The target is a BadM/Rrf2 family transcriptional regulator from Ahrensiaceae.

Target sequence: MKTNSQLNVALHTLGHIAASAGEPMTSEQLASCAGTNPVVVRRILGVLRRADLCVSARGRSGGWTLTRGPAEITLGDIHAALAPPETEDAHTHTCKIAGRLDDRLDQALKRASRSMRQELDRTTLADLV

Starting minibinder sequence: SREELRRERIRLFMRLIRVFEAIGAVARDPDMSDRAARLALRRLFAEEDELIERIREVRRREQ

Structure prediction before any mutation:
Amino acid sequence: MKTNSQLNVALHTLGHIAASAGEPMTSEQLASCAGTNPVVVRRILGVLRRADLCVSARGRSGGWTLTRGPAEITLGDIHAALAPPETEDAHTHTCKIAGRLDDRLDQALKRASRSMRQELDRTTLADLV
Amino acid sequence: SREELRRERIRLFMRLIRVFEAIGAVARDPDMSDRAARLALRRLFAEEDELIERIREVRRREQ
Repeated sequence: MKTNSQLNVALHTLGHIAASAGEPMTSEQLASCAGTNPVVVRRILGVLRRADLCVSARGRSGGWTLTRGPAEITLGDIHAALAPPETEDAHTHTCKIAGRLDDRLDQALKRASRSMRQELDRTTLADLV
Repeated sequence: SREELRRERIRLFMRLIRVFEAIGAVARDPDMSDRAARLALRRLFAEEDELIERIREVRRREQ
């Protein structure tokens, strides 16, 4: 299954919502557009809803909409919403890699993470549509 | 054109996301040897650096 990235699904689904110009889109419509299934879509958008990036309207005619304009949502906002909280697992994982690599590779990993974050914060959902 | 540059920037960005995910996958793989992980990460870091530079170049020209 090509569900190796929550970020990829989130970007595709939110991108389609942004392109709908305020019309709600159902999990089924988004799953079809993103090439996945509605269960995955509902799970991912539920996480994004908790981060106040989207809302779902009640009822059979409801659907997902953005909480603000797509130019006001960065890919960094989306990435942060999907990232696990600073947890033991995230910290332990980073420490294990640092112990396996020399200082040069550890610094490269930290630089790569920081550089990725910077590019995410400079790109908006509006850029995707 | 400006639109063509924007599309290229987004295409490069989507590739960058995949590289970042691959870095995370290597970092989380308990079965990968230290030597294999180091080699994979070096390749992925080089690819990431290249993509970021290309993205910044396209963005500058887009403006």

All structures and outcomes here were predicted by computation, not measured, and real binding may differ.

The first mutant changed I to V at position 23 of the binder, where isoleucine only grazed the target's L109. The substitution was predicted to be harmless, and the starting design remained the current lead. Valine made the same marginal contact, so the missing carbon probably contributed little.

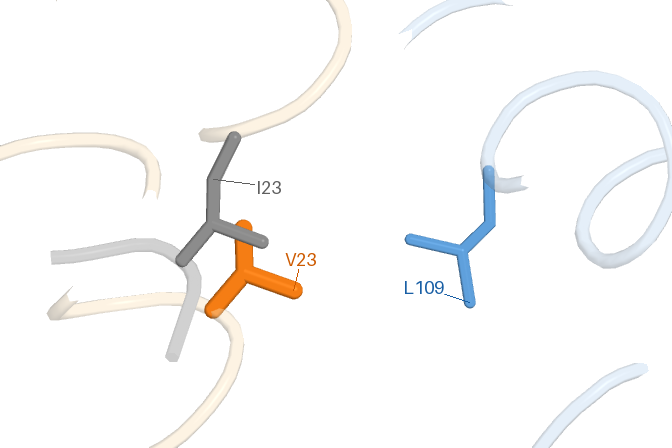
I to V at position 23 beside target L109, with the old side chain gray, the new one orange and target residues blue. Only one of the repeated predictions is pictured each time, with dashes for its possible hydrogen bonds; the text goes by what most predictions agree on, which may be fewer bonds.

M to N at position 14 replaced a side chain that brushed target N8, L11 and H12. Predicted binding was about the same, and the substitution was not kept. Asparagine lay loosely against target N4 and N8, and the binder shifted, with gains and losses elsewhere that may have balanced.

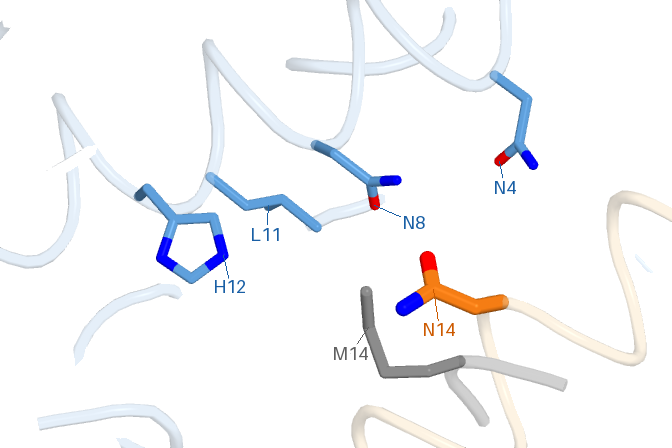
M to N at position 14, with target N4, N8, L11 and H12.

L to W at position 16 enlarged a residue resting on target M116. This was predicted to be harmless, but offered no advantage and was set aside. Tryptophan still lay against M116, suggesting that this site had room for a larger hydrophobic group.

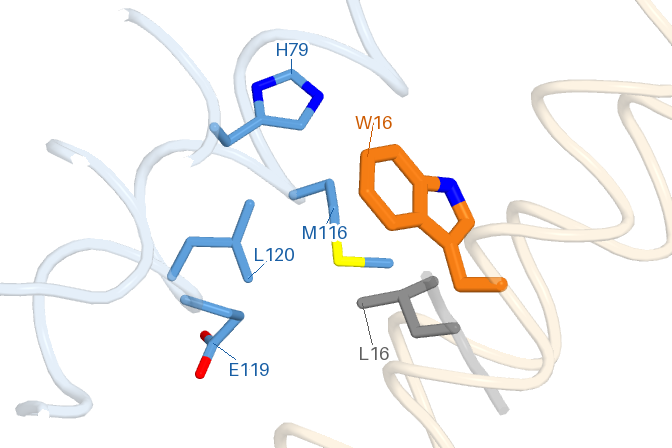
L to W at position 16, with target H79, M116, E119 and L120.

E to Y at position 21 replaced a glutamate that skimmed target N4, S5 and N8. The mutant was predicted to strengthen binding and became the current lead. Tyrosine hydrogen-bonded to target H79, and the binder shifted so that its first helix gained packing against target L11 and L128. Both the bond and the new seating may have helped.

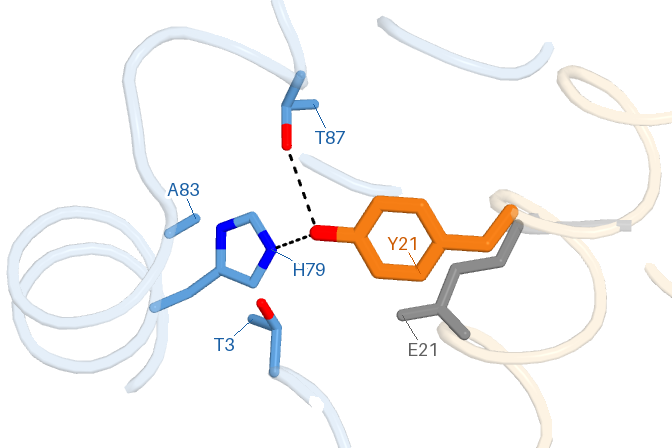
E to Y at position 21, with the old binder laid onto the new pose near target T3, H79, A83 and T87.

The next mutant combined R to K at position 2 with L to N at position 16. The arginine had hydrogen-bonded to the backbone of target V129, and the leucine had leaned on target M116. The pair was predicted to be very harmful and was dropped. No reliable binding arrangement emerged. Placing polar asparagine against methionine was a plausible cause, though neither substitution was tested alone.

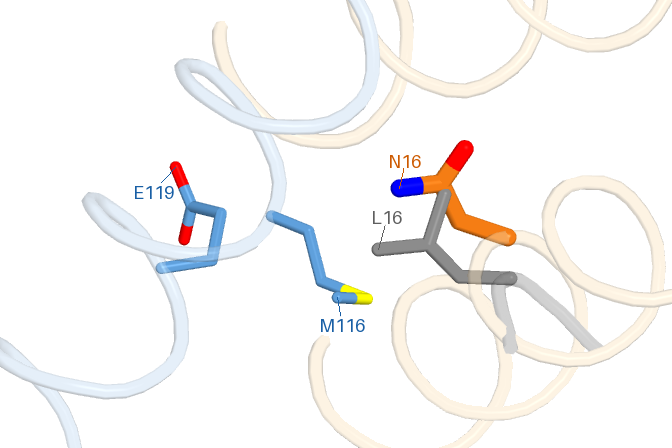
L to N at position 16, with target M116 and E119.

R to Y at position 6, R to E at position 7 and F to Y at position 45 came together. On the target, the old residues had respectively touched L128, grazed H12, and covered A108, L109 and A112. The combination was predicted to be neutral and was not adopted. Binder Y6 hydrogen-bonded to the target backbone at L11 and G15, and binder E7 to target H12. Binder Y45 bonded to the backbone of target A108 but left L109 and A112, so lost packing may have offset the new bonds.

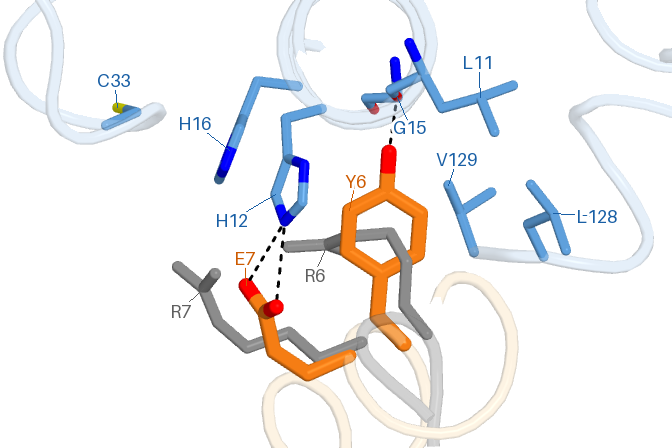
R to Y at position 6 and R to E at position 7, with target L11, H12, G15 and L128.

R to A at position 56 removed an arginine that formed a salt bridge with target E119 while lying near the like charge of target R122. This was predicted to weaken binding, so arginine stayed. Alanine made no lasting contact, suggesting that the salt bridge outweighed any repulsion.

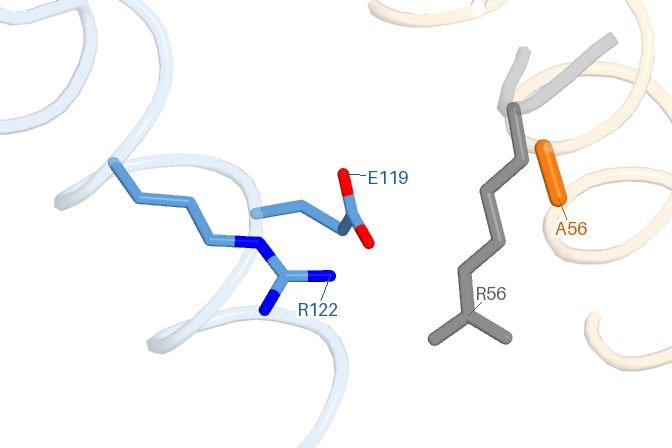
R to A at position 56, with target E119 and R122.

Another mutant carried F to M at position 13, L to H at position 16 and F to Y at position 45. Binder F13 had contacted target L75, E119, L120 and T123, while the other two met target M116 and the A108, L109 and A112 patch. Predicted binding weakened sharply, and the mutant was discarded. It could not be placed reliably on the target. A more polar residue at position 16 was again a suspect, but not an isolated one.

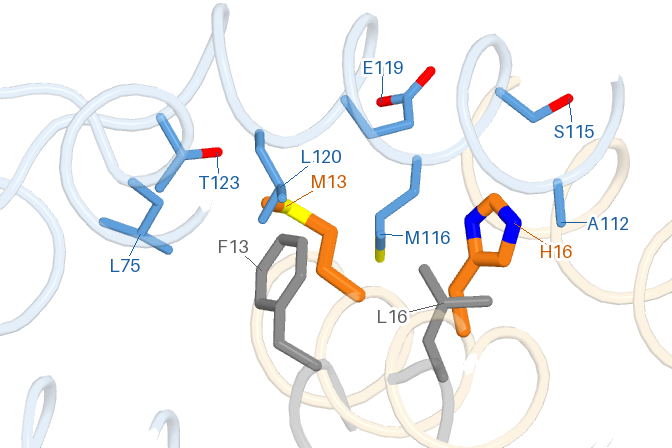
F to M at position 13 and L to H at position 16, with target L75, M116, E119 and L120.

F to Y at positions 20 and 45 accompanied R to E at position 59. The phenylalanines had covered the target helix between A108 and M116, and the arginine had bonded to target E119 and T123. The set was predicted to be harmful and was not kept. Binder Y20 retained its partners, Y45 traded target L109 and A112 for R111, and E59 paired with target R122. Losing either the hydrophobic packing or the E119 salt bridge could have been responsible.

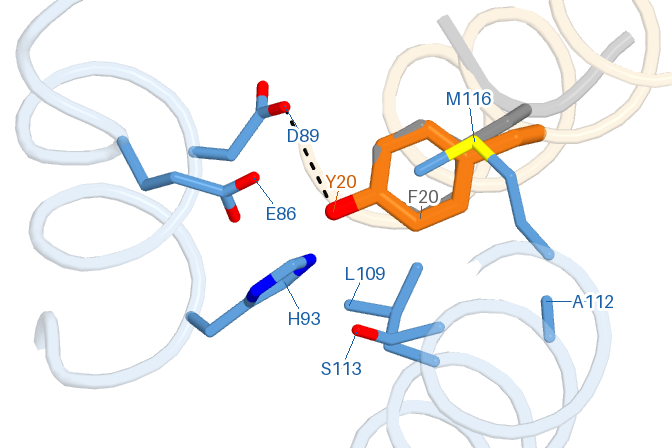
F to Y at position 20, with target L109, A112, S113 and M116.

R to H at position 7 altered a residue in glancing contact with target H12. It was predicted to strengthen binding greatly, and this mutant became the current lead. The histidine packed against H12, and new contacts appeared elsewhere with target L105, D127 and V129. A compact ring may have fitted there better than a long, charged chain.

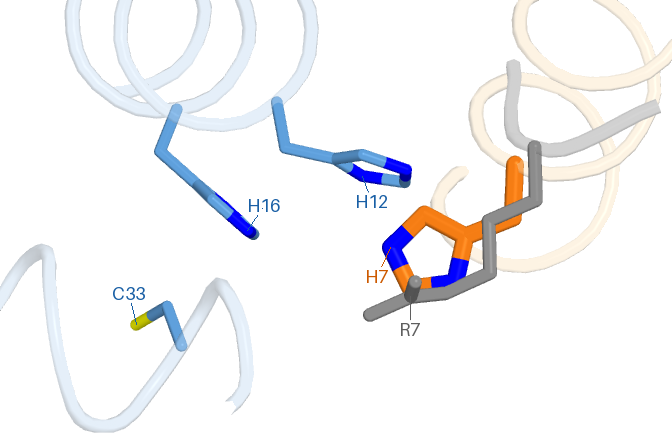
R to H at position 7, with target H12, H16 and C33.

R to Y at position 2, F to V at position 13 and R to E at position 18 followed. The arginines had only brushed target V129 and N4, respectively, while the phenylalanine sat against target L75 and L120. Predicted to be helpful, all three passed into the current lead. Binder Y2 and E18 made no stable contact and V13 scarcely reached the target, so their own contacts did not explain the gain. It may have been indirect, since binder R6 switched to backbone hydrogen bonds with target D127 and V129, and binder R9 formed a salt bridge with D127.

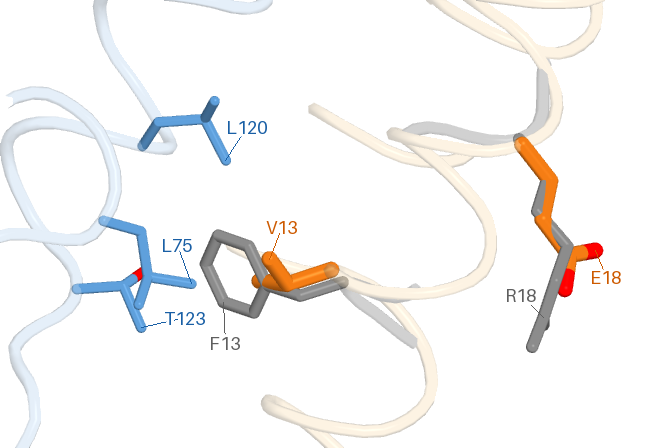
F to V at position 13 and R to E at position 18, with the old binder laid onto the new pose near target L75, L120 and T123.

I to V at position 10 was paired with L to M at position 41. The isoleucine had rested on target D127 and L128, and the leucine on target L105. The pair was predicted to strengthen binding and joined the current lead. Valine kept both partners, while methionine only skimmed target R100 and L105. Added packing elsewhere against target I97 and R100 may have helped, though neither substitution could be credited alone.

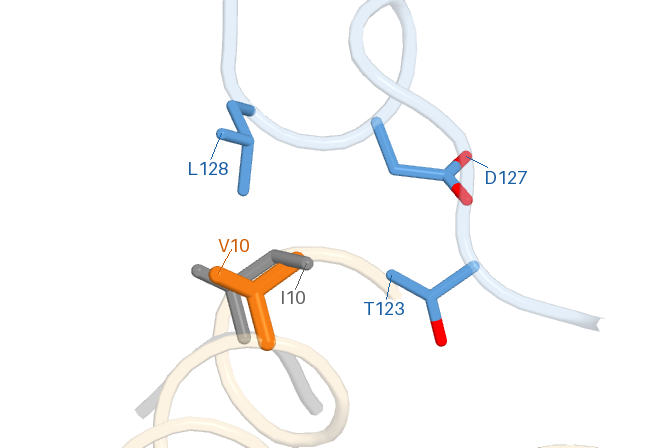
I to V at position 10, with target T123, D127 and L128.

I to V at position 52 shortened a side chain lying against target S115 and E119. The prediction was essentially unchanged, and isoleucine was retained. Valine hardly reached either residue, implying that close packing there was dispensable.

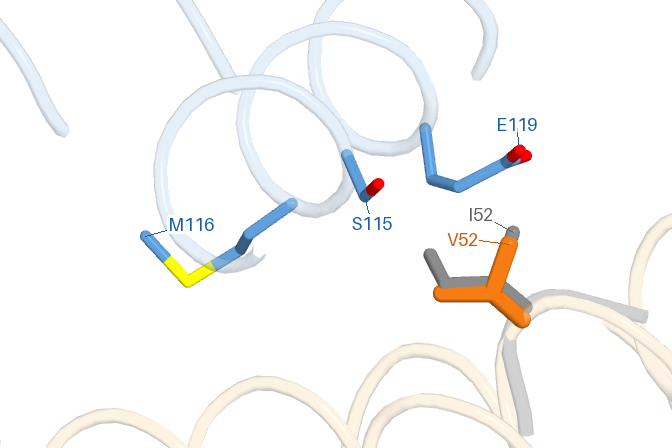
I to V at position 52, with target S115, M116 and E119.

Near the binder's loop, one mutant combined A to H at position 25, R to E at position 28 and D to N at position 29. The alanine had no regular partner, the arginine lay on target I97, and the aspartate's backbone hydrogen-bonded to target R100. The set was predicted to be harmless but was not carried forward. Binder H25 remained free, E28 grazed target R100, and N29 kept the backbone bond, which needs no particular side-chain charge.

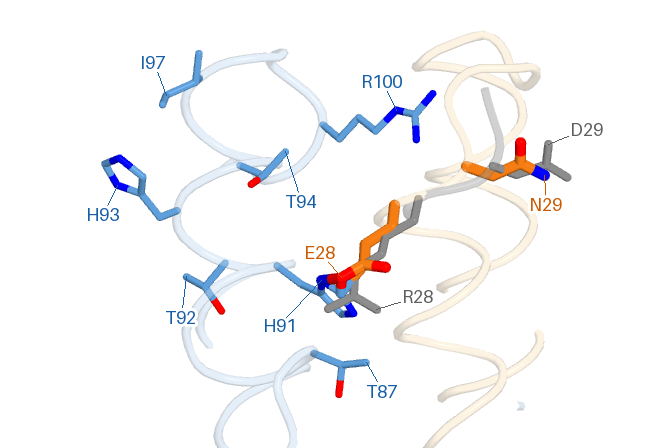
R to E at position 28 and D to N at position 29, with target H93, I97 and R100.

D to Q at position 29, D to S at position 49 and I to L at position 52 were tried together. The old residues had supplied, in order, a backbone bond to target R100, a salt bridge with target R111, and packing against target S115 and E119. Predicted binding held steady, and the current lead stood. Glutamine and serine lost their contacts, and leucine kept only S115. The salt bridge was apparently expendable, or offset by new contacts elsewhere.

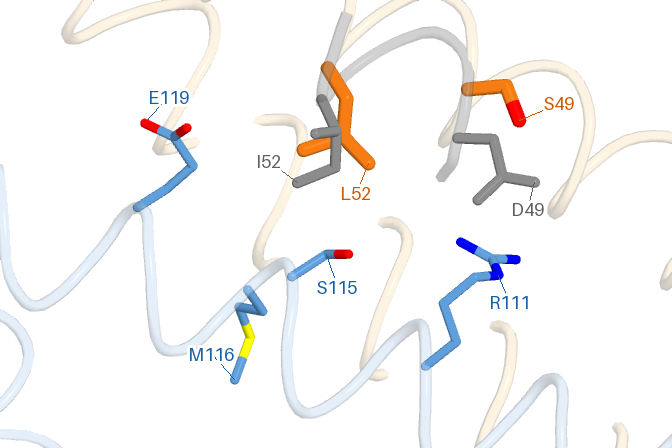
I to L at position 52 and D to S at position 49, with target R111, S115 and E119.

R to Q at position 15, a site with no consistent target contact, was combined with I to V at position 52, which had packed against target S115 and E119. This mutant was predicted to be neutral and was left aside. Glutamine found no partner and valine again made only faint contact, suggesting that both sites were tolerant.

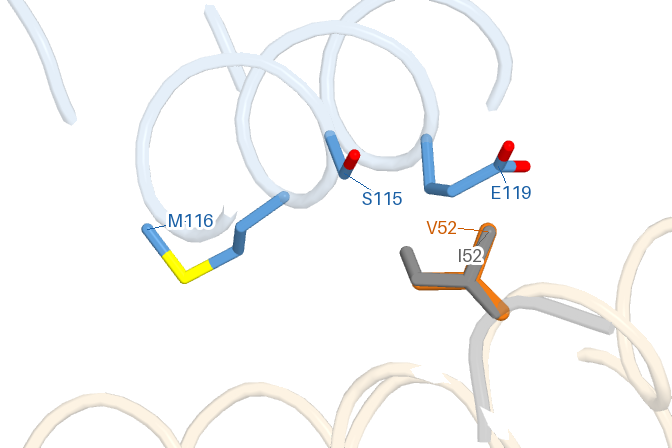
I to V at position 52, beside target S115, M116 and E119.

A to E at position 27 came with E to S at position 48. The alanine had touched target I97 and bonded through its backbone to target R100, while the glutamate lay on target A112. The pair was predicted to be harmful and was rejected. Binder E27 still met I97, but S48 scarcely reached A112, and the hydrogen bonds from positions 26 and 27 to R100 and from binder Y21 to target H79 disappeared. A larger, charged residue may have unsettled the fit at the target loop, although the serine could also have contributed.

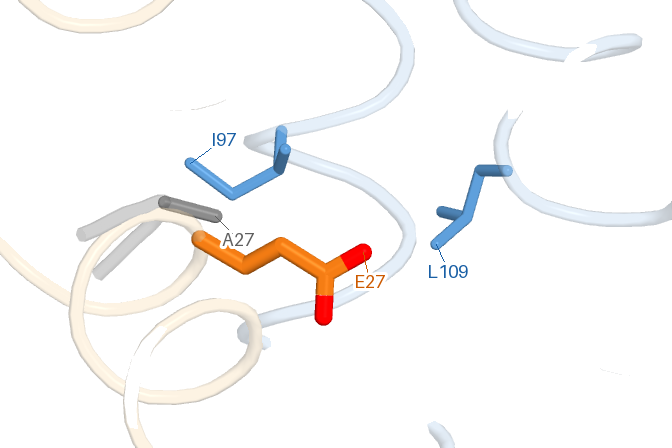
A to E at position 27, with the old binder laid onto the new pose near target I97 and L109.

I to Y at position 55 replaced a residue packed against target E119. It was predicted to weaken binding severely, and isoleucine stayed. With no dependable model of the complex, contacts could not explain the result, but the ring may have been too bulky for the site.

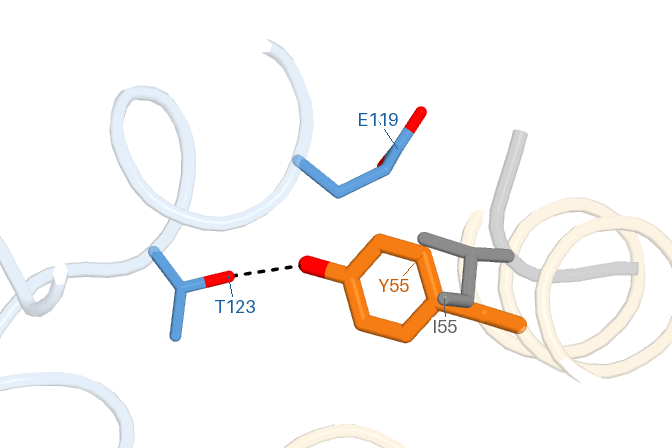
I to Y at position 55, with target E119 and T123.

L to R at position 16, Y to F at position 21 and R to L at position 42 made up another mutant. On the target, the leucine had touched M116 and E119, the tyrosine T3, N4 and H79, and the arginine L105. The combination was predicted to be harmful and was not kept. Binder R16 bonded to target S115 and E119, and binder L42 still met L105. Binder F21 lay on target N4 and L7 but lacked the hydroxyl that had bonded to H79, one plausible cause alongside packing lost elsewhere.

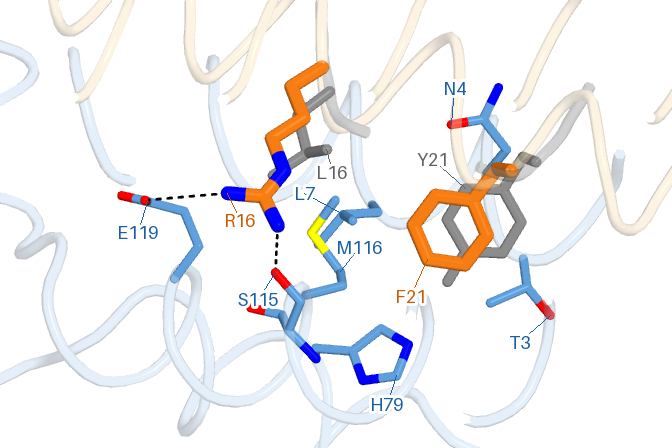
Y to F at position 21 and L to R at position 16, with target N4, L7, H79, S115, M116 and E119.

The best design overall carried R to Y at position 2, R to H at position 7, I to V at position 10, F to V at position 13, R to E at position 18, E to Y at position 21 and L to M at position 41. It was predicted to bind far better than the starting design, with a confidently modelled interface.

Final sequence: SYEELRHERVRLVMRLIEVFYAIGAVARDPDMSDRAARLAMRRLFAEEDELIERIREVRRREQ

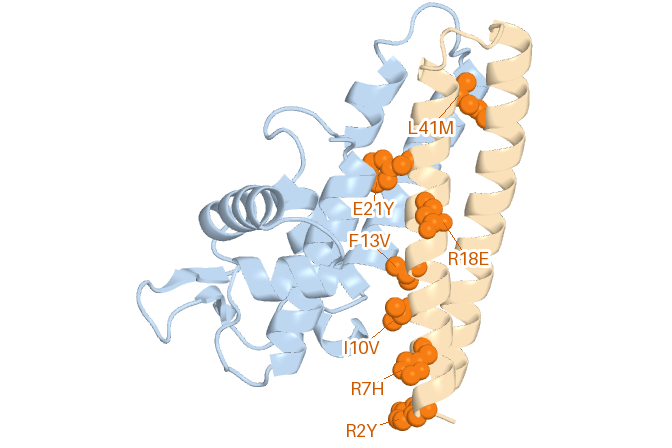
The whole final complex, with the target pale blue, the binder pale orange and side chains that differ from the start as orange spheres.

Overall, the predictions favored histidine at binder position 7 against target H12 and tyrosine at position 21 bonding to target H79, the two gains isolated by single substitutions. The favored interface had a hydrophobic center, with leucine or tryptophan at position 16 on target M116 and phenylalanines at positions 20 and 45 around target L109 and A112. Arginines at positions 56 and 59 paired with target E119, those at positions 6 and 9 held the target's end near D127, and backbone groups around the binder's loop joined binder D34 in holding target R100. Positions 23 and 52 tolerated valine. The predictions disfavored tyrosine at position 55 and alanine at position 56. On the less certain evidence of combined substitutions, they also argued against polar or charged residues at position 16, removing the hydroxyl at position 21, reversing the charge at position 59, and pairing glutamate at position 27 with serine at position 48.